# Reading a Binder Interface: A DUF2087 Domain and a Small Protein Partner

## The target and its site

The target is a DUF2087 domain-containing protein from Archaea. The binder is a 68-residue miniprotein.

Target sequence: MIPEAELIRKEVILRKMDFPSNISLTKNSLLRWCALSTGFISPKESRDKGLIILDALFVLLFTKKENPTTLDIQSFIKEKTKADFSEKLIRYHLNRLIEFGVLSRDGLKYKINPAPNSDDRTSLADSFDYWVKKEINEELAKTKTALEKLQEAYKK

Starting binder sequence: NNEEIEDVFLTEEEHKKIKKILEKYLGEVLWLDALRLKVGDKTYFVLLAYAKNKKTGEKKDYNIYIPQ

Predicted complex (target, then binder):
Amino acid sequence: MIPEAELIRKEVILRKMDFPSNISLTKNSLLRWCALSTGFISPKESRDKGLIILDALFVLLFTKKENPTTLDIQSFIKEKTKADFSEKLIRYHLNRLIEFGVLSRDGLKYKINPAPNSDDRTSLADSFDYWVKKEINEELAKTKTALEKLQEAYKK
Amino acid sequence: NNEEIEDVFLTEEEHKKIKKILEKYLGEVLWLDALRLKVGDKTYFVLLAYAKNKKTGEKKDYNIYIPQ
């Protein structure tokens, strides 16, 4: 057991990916690309239920322009796919988006976690840029400091 | 690797015990449930919690992963 592992508070994935123009041609390829880039799914993963939930959330938020409840998402999935997704499964995946930083819950309803510096409170990209990127940059700064100290320690 | 989720039903005693533990770290726990997550060779007991921070009043959802 590495003793410093106790200091780990959170793990964030960001994958370097090519972005060829054909990805932008469909909603589904964009969704999978973004999910891979941010670690919501992995390359060998069959978390298709998570993608179904994410798609349902984004249709309700961005196409229908509603702030859905867990039950609204469940009903949408049943209507669209005929599959019965449990509230527990849906909440599990929505909590992953909340921890990532782009989603928040107000009472029973889910909404984009709005960026304070954005004129569009529903912008997913602005939410990511403000909340997720800020957290990553803070960790990068700590790592740089730790690397400087590490190199200095080898000058003994 | 395939993701598999299994429902876990907490007994009343387990629920009370886990809630008390989580309240030391998260604040007032308003809702608590659990599931088991298997991803590849790894298995996690996952707590789904909704808690109110006592100092700020902010309510937040959590997934807490406990390796098995």
């Amino acid at each position: 057991m590495i003793p410093e592992a106790e200091l780990i508070r959170k793990e964030v994935i960001l994958r370097k990916m090519d972005f060829p123009s054909n990805i932008s041609l469909t909603k589904n390829s964009l969704l999978r690309w973004c999910a891979l880039s941010t670690g919501f799914i992995s390359p060998k993963e069959s978390r298709d239920k998570g993608l179904i939930i994410l798609d349902a959330l984004f249709v309700l938020l961005f196409t229908k322009k509603e702030n859905p409840t867990t039950l609204d998402i469940q009903s949408f999935i049943k209507e669209k796919t005929k599959a019965d997704f449990s509230e527990k499964l849906i909440r599990y995946h929505l909590n992953r988006l909340i921890e990532f930083g782009v989603l928040s819950r107000d009472g029973l309803k889910y909404k984009i976690n709005p960026a304070p510096n954005s004129d569009d409170r529903t912008s997913l990209a602005d939410s990511f840029d403000y909340w997720v990127k800020k957290e990553i940059n803070e960790e990068l700064a700590k790592t740089k400091t730790a690397l400087e100290k590490l190199q200095e320690a080898y000058k003994k | 690797n395939n993701e598999e989720i299994e429902d876990v039903f907490l007994t009343e005693e387990e629920h009370k015990k886990i809630k008390k533990i989580l309240e030391k770290y998260l604040g007032e726990v308003l809702w608590l449930d659990a599931l088991r997550l298997k991803v590849g060779d790894k298995t996690y007991f996952v707590l789904l919690a909704y808690a109110k921070n006592k100092k700020t009043g902010e309510k937040k959802d959590y997934n807490i992963y406990i390796p098995q």

The site centres on a target helix running from Lys88 to Ile98. Its exposed side chains are mixed: Lys88, Arg91 and Arg96 are positively charged, Leu89 and Ile98 are greasy, Tyr92 is aromatic, and Asn95 is polar. Beside the helix lie Arg105 and Tyr110 on strands, and Ser42, Glu45, Gly107 and Leu108 in loops. The binder meets this surface largely with a four-stranded sheet.

Structures and binding changes alike are computed by a prediction model, not measured. Each mutant is compared with the parent sequence, the best design so far, and replaces it only if predicted to bind better.

## Across the sheet, from Ile98 to Lys88

Problem: In the binder's strand 4, Lys60 packs on target Ile98, and Tyr62 makes a backbone hydrogen bond to target Asn95. The mutations are Lys60 to Asn and Tyr62 to Met. Is this mutant predicted to be better than, worse than, or the same as the parent sequence?

Solution: Far worse, by prediction. The model finds no reliable placement for the mutant, so there are no new contacts to read. Asn is shorter than Lys and may cover Ile98 less well, though the two mutations cannot be separated. The parent sequence stays.

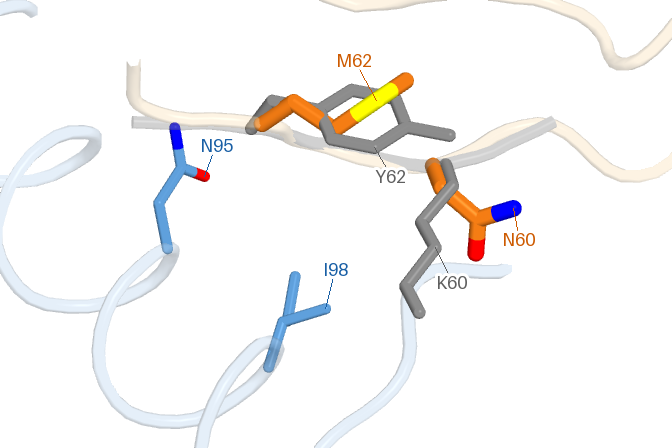
Lys60 to Asn and Tyr62 to Met, with old side chains in gray, new ones in orange and target Asn95 and Ile98 in blue, the mutant laid onto the earlier design's pose. Throughout, dashed lines are the polar contacts of just the one model drawn; the description keeps to bonds found in a majority of the models.

Problem: On strand 2, the binder's Trp31 packs on target Arg91. On strand 3, its Leu48 packs on target Lys88 and Tyr92. The mutations are Trp31 to Tyr and Leu48 to Phe. Good or bad for predicted binding?

Solution: Bad, with a large predicted drop. Again the modelled complex is too uncertain to show what the new side chains touch. Phe is bulkier than Leu and may not fit the same space against Lys88 and Tyr92. The parent sequence is unchanged.

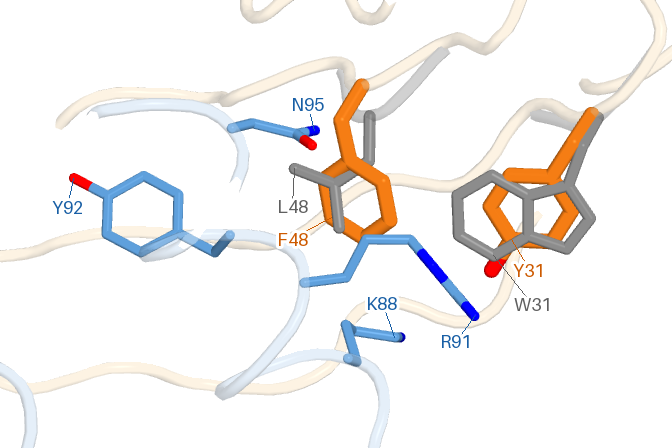
Trp31 to Tyr and Leu48 to Phe, laid onto the earlier design's pose, with target Lys88, Arg91, Tyr92 and Asn95.

Problem: The binder's Asp61 packs on target Asn95 and Ile98 and forms a salt bridge with target Arg105. Tyr62 holds Asn95 through its backbone, while Thr43 has no lasting contact with the target. The mutations are Thr43 to Lys, Asp61 to Ser and Tyr62 to Met. How do they alter the predicted recognition of the target?

Solution: Recognition worsens greatly in the prediction, and no trustworthy pose emerges. Thr43 to Lys adds positive charge to a binder facing several positive target residues, which may be a burden, but the contacts do not show which mutation does the harm. None is kept.

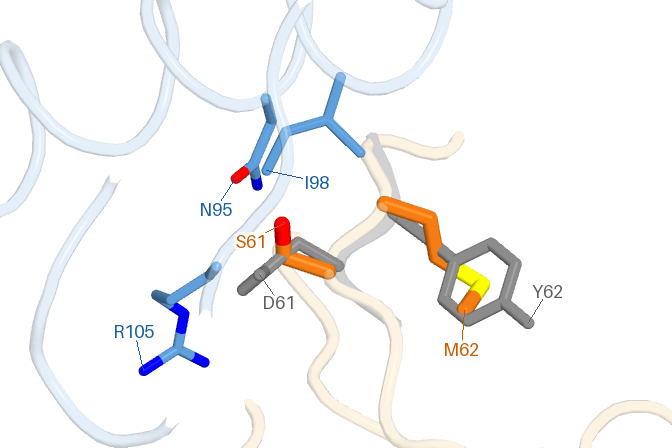
Thr43 to Lys, Asp61 to Ser and Tyr62 to Met: the close-up shows positions 61 and 62 on the earlier design's pose, with target Asn95, Ile98 and Arg105.

Problem: Asp61, with its salt bridge to target Arg105, is again changed to Ser. This time the partner mutation is Tyr65 to His; the binder's Tyr65 packs on target Tyr92 and hydrogen-bonds to it. If this mutant were built, would it be expected to beat the parent sequence?

Solution: Probably not; it is predicted to fall far short. The interface cannot be placed with confidence. His has a smaller ring than Tyr and may cover Tyr92 less fully, although Asp61 to Ser could share the blame. The parent sequence carries on.

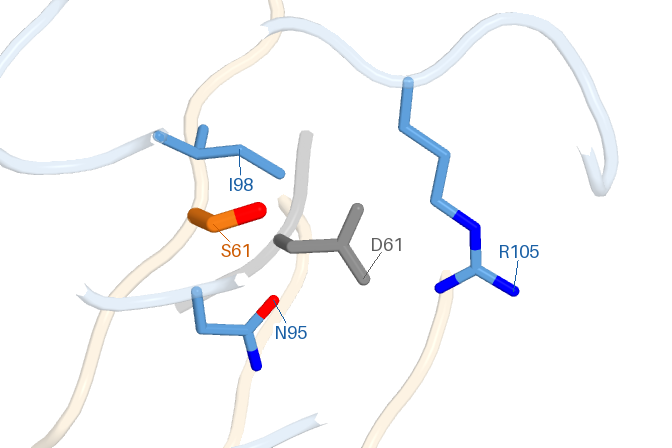
Asp61 to Ser, from the mutant that also carries Tyr65 to His, with target Asn95, Ile98 and Arg105.

## Around target Tyr92

Problem: The binder's Trp31 packs on target Arg91, and its Leu37 packs on target Tyr92. The mutations are Trp31 to Gln and Leu37 to Lys. Does the prediction make this mutant better, worse, or the same?

Solution: Much worse, as modelled, with no dependable contacts to report. Leu37 to Lys puts a charge where a greasy side chain met an aromatic ring, close to the positive Lys88 and Arg91. That is a plausible cost, but not an isolated one. Neither mutation is adopted.

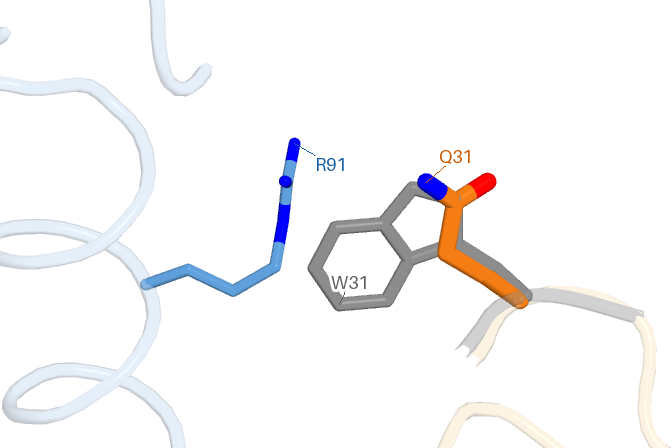
Trp31 to Gln, from the mutant that also carries Leu37 to Lys, on the earlier design's pose with target Arg91.

Problem: Three binder residues that meet target Tyr92 change together: Leu35 to Met, Leu37 to Lys and Tyr65 to His. Leu35 also packs on target Lys88, and Tyr65 adds a hydrogen bond to Tyr92. Good or bad for predicted binding?

Solution: Bad, and strongly so in the prediction. The model cannot settle the complex. The likeliest strain is the charged Lys37 in a greasy patch, but three simultaneous changes prevent a firm assignment. The parent sequence remains.

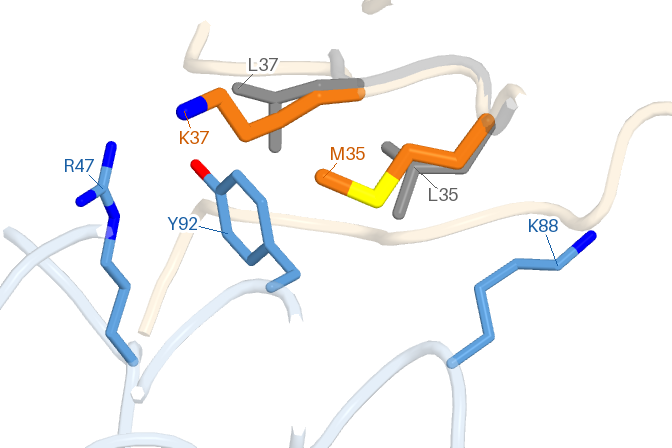
Leu35 to Met and Leu37 to Lys, from the mutant that also carries Tyr65 to His, on the earlier design's pose with target Arg47, Lys88 and Tyr92.

Problem: The binder's Asn1 only grazes target Ser46. Leu48 packs on target Lys88 and Tyr92, and Tyr62 bonds to Asn95 through its backbone. The mutations are Asn1 to Tyr, Leu48 to Pro and Tyr62 to Phe. How is recognition predicted to change?

Solution: It worsens by a large predicted margin, and the pose is lost to uncertainty. Pro is a poor fit within a strand because it lacks the backbone N–H that other residues have, so Leu48 to Pro may disturb the sheet itself. All three mutations are dropped.

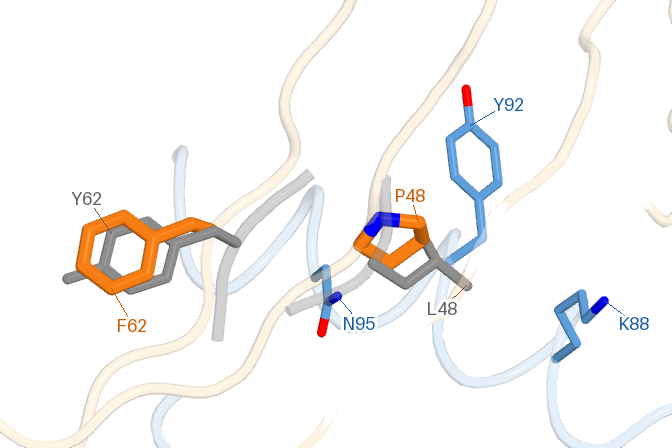
Leu48 to Pro and Tyr62 to Phe, from the mutant that also carries Asn1 to Tyr, on the earlier design's pose with target Lys88, Tyr92 and Asn95.

Problem: Asn1, which makes only slight contact with target Ser46, becomes Gly, and Trp31, which packs on target Arg91, becomes Gln. Assuming this mutant were made, is it expected to outdo the parent sequence?

Solution: Probably not; it is predicted to fall plainly short. No confident arrangement appears, and the old contacts do not reveal which change matters more. The parent sequence stands.

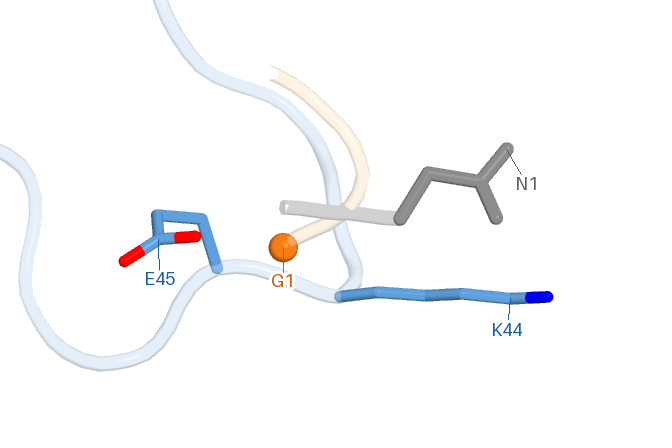
Asn1 to Gly, from the mutant that also carries Trp31 to Gln, with target Lys44 and Glu45.

Problem: The binder's Asn63 packs on target Tyr92 and Asn95, and its side chain hydrogen-bonds to Asn95 and to the backbone of Tyr92. Tyr65 packs on and hydrogen-bonds to Tyr92, while Trp31 packs on Arg91. The mutations are Trp31 to Leu, Asn63 to Gln and Tyr65 to Arg. Is the mutant predicted to be better, worse, or the same?

Solution: Far worse in the prediction, without a clear pose. Tyr65 to Arg removes an aromatic ring from Tyr92 and brings more positive charge to a positive surface, a likely but unproven cause. The parent sequence is still the starting design.

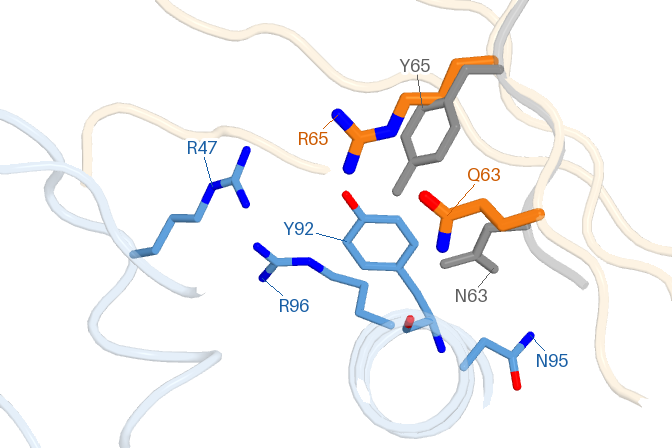
Asn63 to Gln and Tyr65 to Arg, from the mutant that also carries Trp31 to Leu, on the earlier design's pose with target Arg47, Tyr92, Asn95 and Arg96.

## The loop and strands facing Lys88, Arg91 and Arg105

Problem: The binder's Phe9, in a loop, has no steady partner on the target, while Trp31 packs on target Arg91. The mutations are Phe9 to Gln and Trp31 to Gln. Good or bad for predicted binding?

Solution: Good, a plain predicted gain. Gln9 now brushes Lys88, and Gln31 lightly touches Arg91 and Arg105. Glu3 no longer sits near the like-charged Glu45, but Asp33 loses its salt bridge with Lys88. Phe9 had little to lose, so a polar replacement may be cheap; the contacts do not otherwise explain the gain. Both mutations enter the parent sequence.

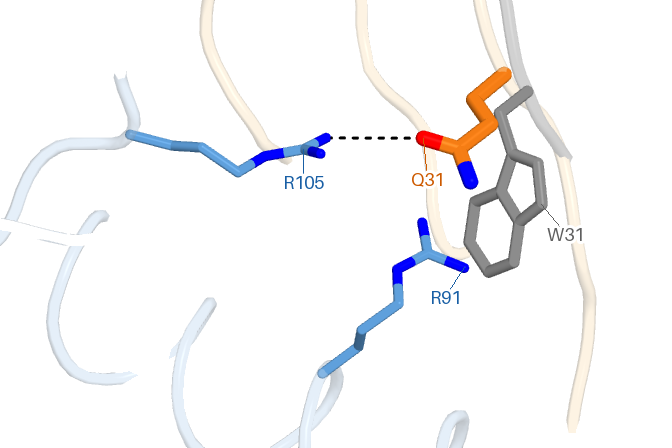
Trp31 to Gln, from the mutant that also carries Phe9 to Gln, with target Arg91 and Arg105.

Problem: In the new parent sequence, Glu3 skims target Tyr92 and His93, Gln9 brushes Lys88, and Tyr50 packs on Arg105. The mutations are Glu3 to Ile, Gln9 to Asn and Tyr50 to Glu. How do they change the predicted recognition?

Solution: Recognition plainly worsens in the prediction. Glu50 gains a salt bridge with Arg105, Ile3 packs on Glu45, and Asn9 still only brushes Lys88. Elsewhere, Asp7 loses its salt bridge with Lys88, and Asp61 its packing on Asn95. Greasy Ile is a poor match for charged Glu45, which may contribute. The mutations are not kept.

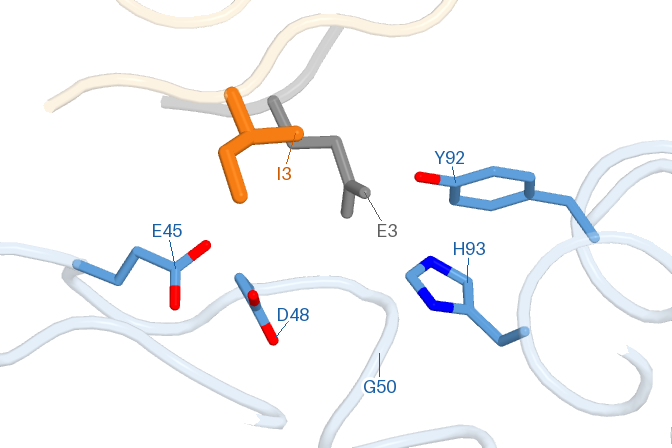
Glu3 to Ile, from the mutant that also carries Gln9 to Asn and Tyr50 to Glu, with target Glu45, Asp48, Gly50, Tyr92 and His93.

Problem: The binder's Asp33 packs on target Lys88 and now forms a salt bridge with Arg91. Leu35 packs on Lys88 and Tyr92. The mutations are Asp33 to Leu and Leu35 to Lys. Would this mutant be expected to beat the parent sequence?

Solution: Probably not; the predicted shortfall is large, and no pose can be trusted. The pair removes a negative charge and adds a positive one beside Lys88 and Arg91, so repulsion is a reasonable suspicion. The parent sequence keeps Asp33 and Leu35.

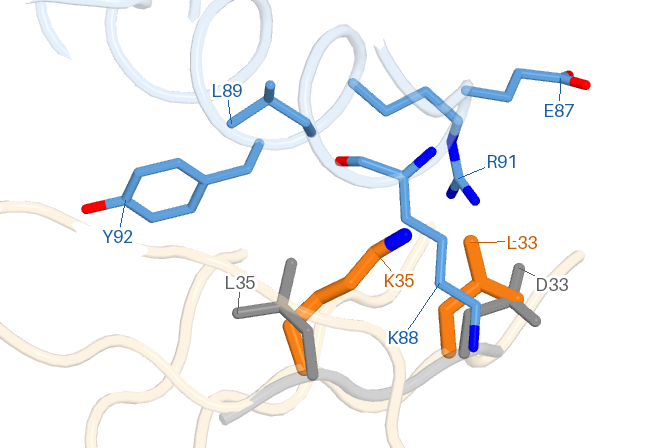
Asp33 to Leu and Leu35 to Lys, laid onto the earlier design's pose, with target Glu87, Lys88, Leu89, Arg91 and Tyr92.

## The polar edge at Asn95 and Arg105

Problem: The binder's Asn2 grazes target Glu45, Ser46 and Arg47. Asp61 packs on Asn95 and Ile98 and forms a salt bridge with Arg105, and Tyr62 bonds to Asn95 through its backbone. The mutations are Asn2 to Ser, Asp61 to Ser and Tyr62 to Met. Is the mutant predicted to be better, worse, or the same?

Solution: Better, by a plain predicted margin. Ser61 hydrogen-bonds to Asn95 and packs on Arg105, Met62 keeps the backbone bond, and Ser2 touches nothing steadily. Elsewhere, Gln31 packs on Arg91, and the Tyr50 side chain bonds to the backbone of Gly107. Small, polar Ser may suit Asn95 well enough to offset the lost salt bridge. The same changes at 61 and 62 failed earlier alongside Thr43 to Lys, in a different parent sequence. All three mutations are carried forward.

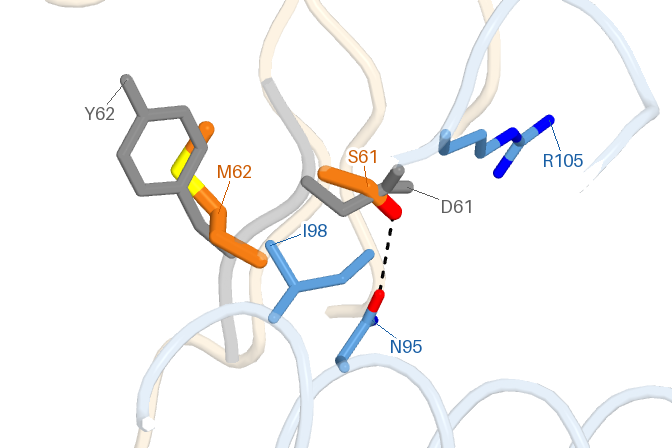
Asp61 to Ser and Tyr62 to Met, from the mutant that also carries Asn2 to Ser, with target Asn95, Ile98 and Arg105.

Problem: The binder's Leu48 packs on target Lys88 and Tyr92. Tyr50 packs on Arg105 and Gly107 and hydrogen-bonds to the backbone of Gly107. The mutations are Leu48 to Ile and Tyr50 to Trp. Good or bad for predicted binding?

Solution: Good, again a plain predicted improvement. Ile48 adds packing on Arg91, and Trp50 reaches Leu108 while giving up the Gly107 bond. Asn1 gains a backbone bond to Ser42 and Ser61 a bond to Arg105, while Leu37 stops packing on Tyr92. The larger aromatic surface of Trp may help cover this edge. Both mutations join the parent sequence.

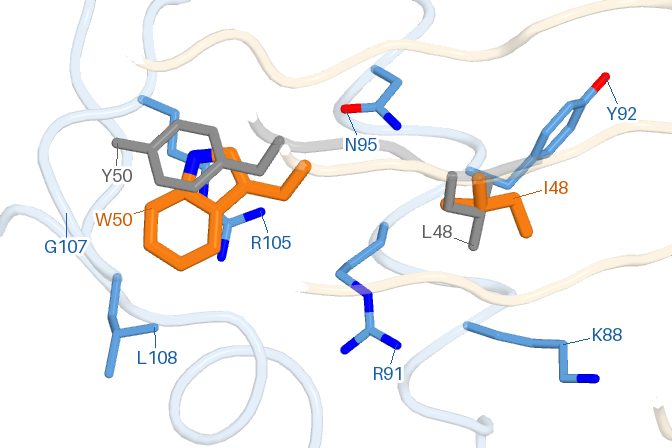
Leu48 to Ile and Tyr50 to Trp, with target Lys88, Arg91, Tyr92, Asn95, Arg105, Gly107 and Leu108.

## From the Lys88 end to Asn95

Problem: The binder's Asn1 bonds to target Ser42 through its backbone, Gln9 brushes Lys88, and Asp33 packs on Lys88 and forms a salt bridge with Arg91. The mutations are Asn1 to Leu, Gln9 to Asp and Asp33 to Leu. How is recognition predicted to respond?

Solution: It worsens greatly, according to the model. Asp9 gains a salt bridge with Lys88, but Leu33 keeps only packing on Lys88, and Leu1 merely grazes Ser42 and Glu45. Losing the negative charge opposite Arg91 is a likely part of the cost. The parent sequence is retained.

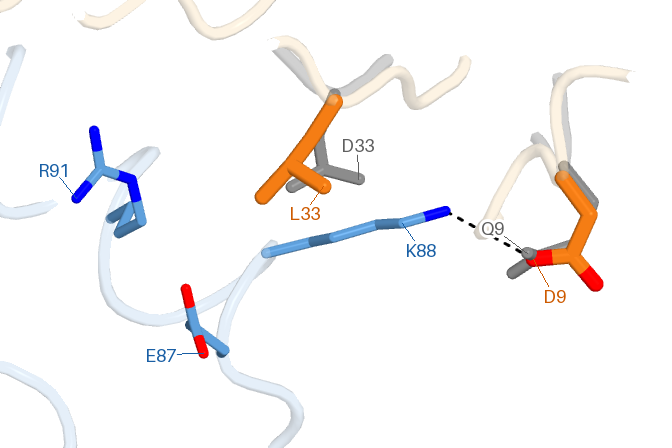
Gln9 to Asp and Asp33 to Leu, from the mutant that also carries Asn1 to Leu, with target Glu87, Lys88 and Arg91.

Problem: The binder's Val8 makes a backbone hydrogen bond to target Lys88, and Ile48 packs on Lys88, Arg91 and Tyr92. The mutations are Val8 to Thr and Ile48 to Leu. If built, would this mutant be expected to surpass the parent sequence?

Solution: Probably not; it is predicted to be plainly worse. Thr8 keeps the backbone bond, and Leu37 regains packing on Tyr92, but Leu48 no longer packs on Arg91. Leu and Ile are equal in size but differ in shape, which may account for that lost contact. Neither mutation is kept.

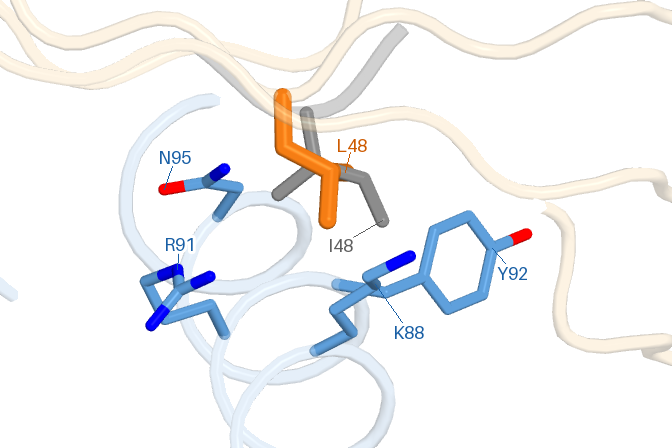
Ile48 to Leu, from the mutant that also carries Val8 to Thr, with target Lys88, Arg91, Tyr92 and Asn95.

Problem: The binder's Gln9 brushes target Lys88, and Trp50 packs on Arg105, Gly107 and Leu108. Asn63 packs on Tyr92 and Asn95, with side-chain bonds to Asn95 and the Tyr92 backbone. The mutations are Gln9 to Glu, Trp50 to Ile and Asn63 to Asp. Is this mutant predicted to be better, worse, or the same?

Solution: Far worse, as predicted, and its pose is not reliable. Asp is close to Asn in size but replaces a neutral amide with a charge, which may upset the bonds at position 63; losing Trp50 could matter too. The parent sequence is left as it was.

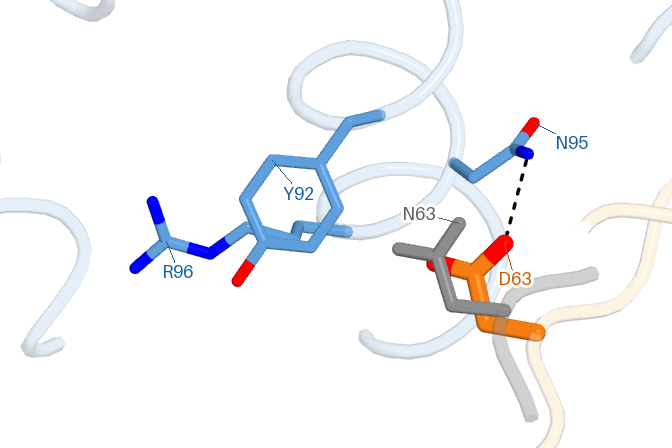
Asn63 to Asp, from the mutant that also carries Gln9 to Glu and Trp50 to Ile, with target Tyr92, Asn95 and Arg96.

## The best design

The overall best is the parent sequence that carries Asn2 to Ser, Phe9 to Gln, Trp31 to Gln, Leu48 to Ile, Tyr50 to Trp, Asp61 to Ser and Tyr62 to Met. It is predicted to bind far better than the starting design, with a confidently modelled interface.

Final binder sequence: NSEEIEDVQLTEEEHKKIKKILEKYLGEVLQLDALRLKVGDKTYFVLIAWAKNKKTGEKKSMNIYIPQ

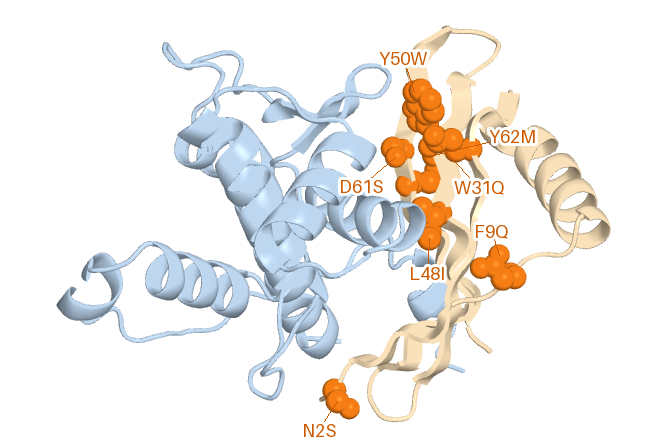
The whole final complex, with the target in pale blue, the binder in pale orange, and the side chains that differ from the starting design as orange spheres.

## What this target wants from a binder

The predictions favor a greasy and aromatic centre over target Tyr92. Binder Ile5, Leu35, Val46, Ile48 and Tyr65 supply it. Position 48 favors Ile over Leu, while the mutants with Phe or Pro there fail badly. Lys at 35 or 37, and His or Arg at 65, appear only in mutants that fare far worse, always with other mutations, so avoiding them is sensible rather than proven.

Around this centre, charge and polarity count. Asp33 faces Lys88 and Arg91, and both mutants that replace it with Leu fall far behind. Asn63 serves Tyr92 and Asn95, and neither Gln nor Asp appears in a successful mutant. Ser61 suits Asn95 and Arg105 in the best design, yet it also occurs in failures, so its value depends on its surroundings. The same holds for Gln31. At position 50, a large aromatic residue looks best for Arg105, Gly107 and Leu108; mutants with Glu or Ile there do worse.

Some contacts come from the binder's backbone: Val8 and Ala34 to Lys88, and Met62 to Asn95. There, the strand's path may matter more than the side chain, so Pro is a risk. Above all, the predictions favor keeping the centre greasy, placing negative charge opposite Lys88 and Arg91, and adding no positive charge nearby.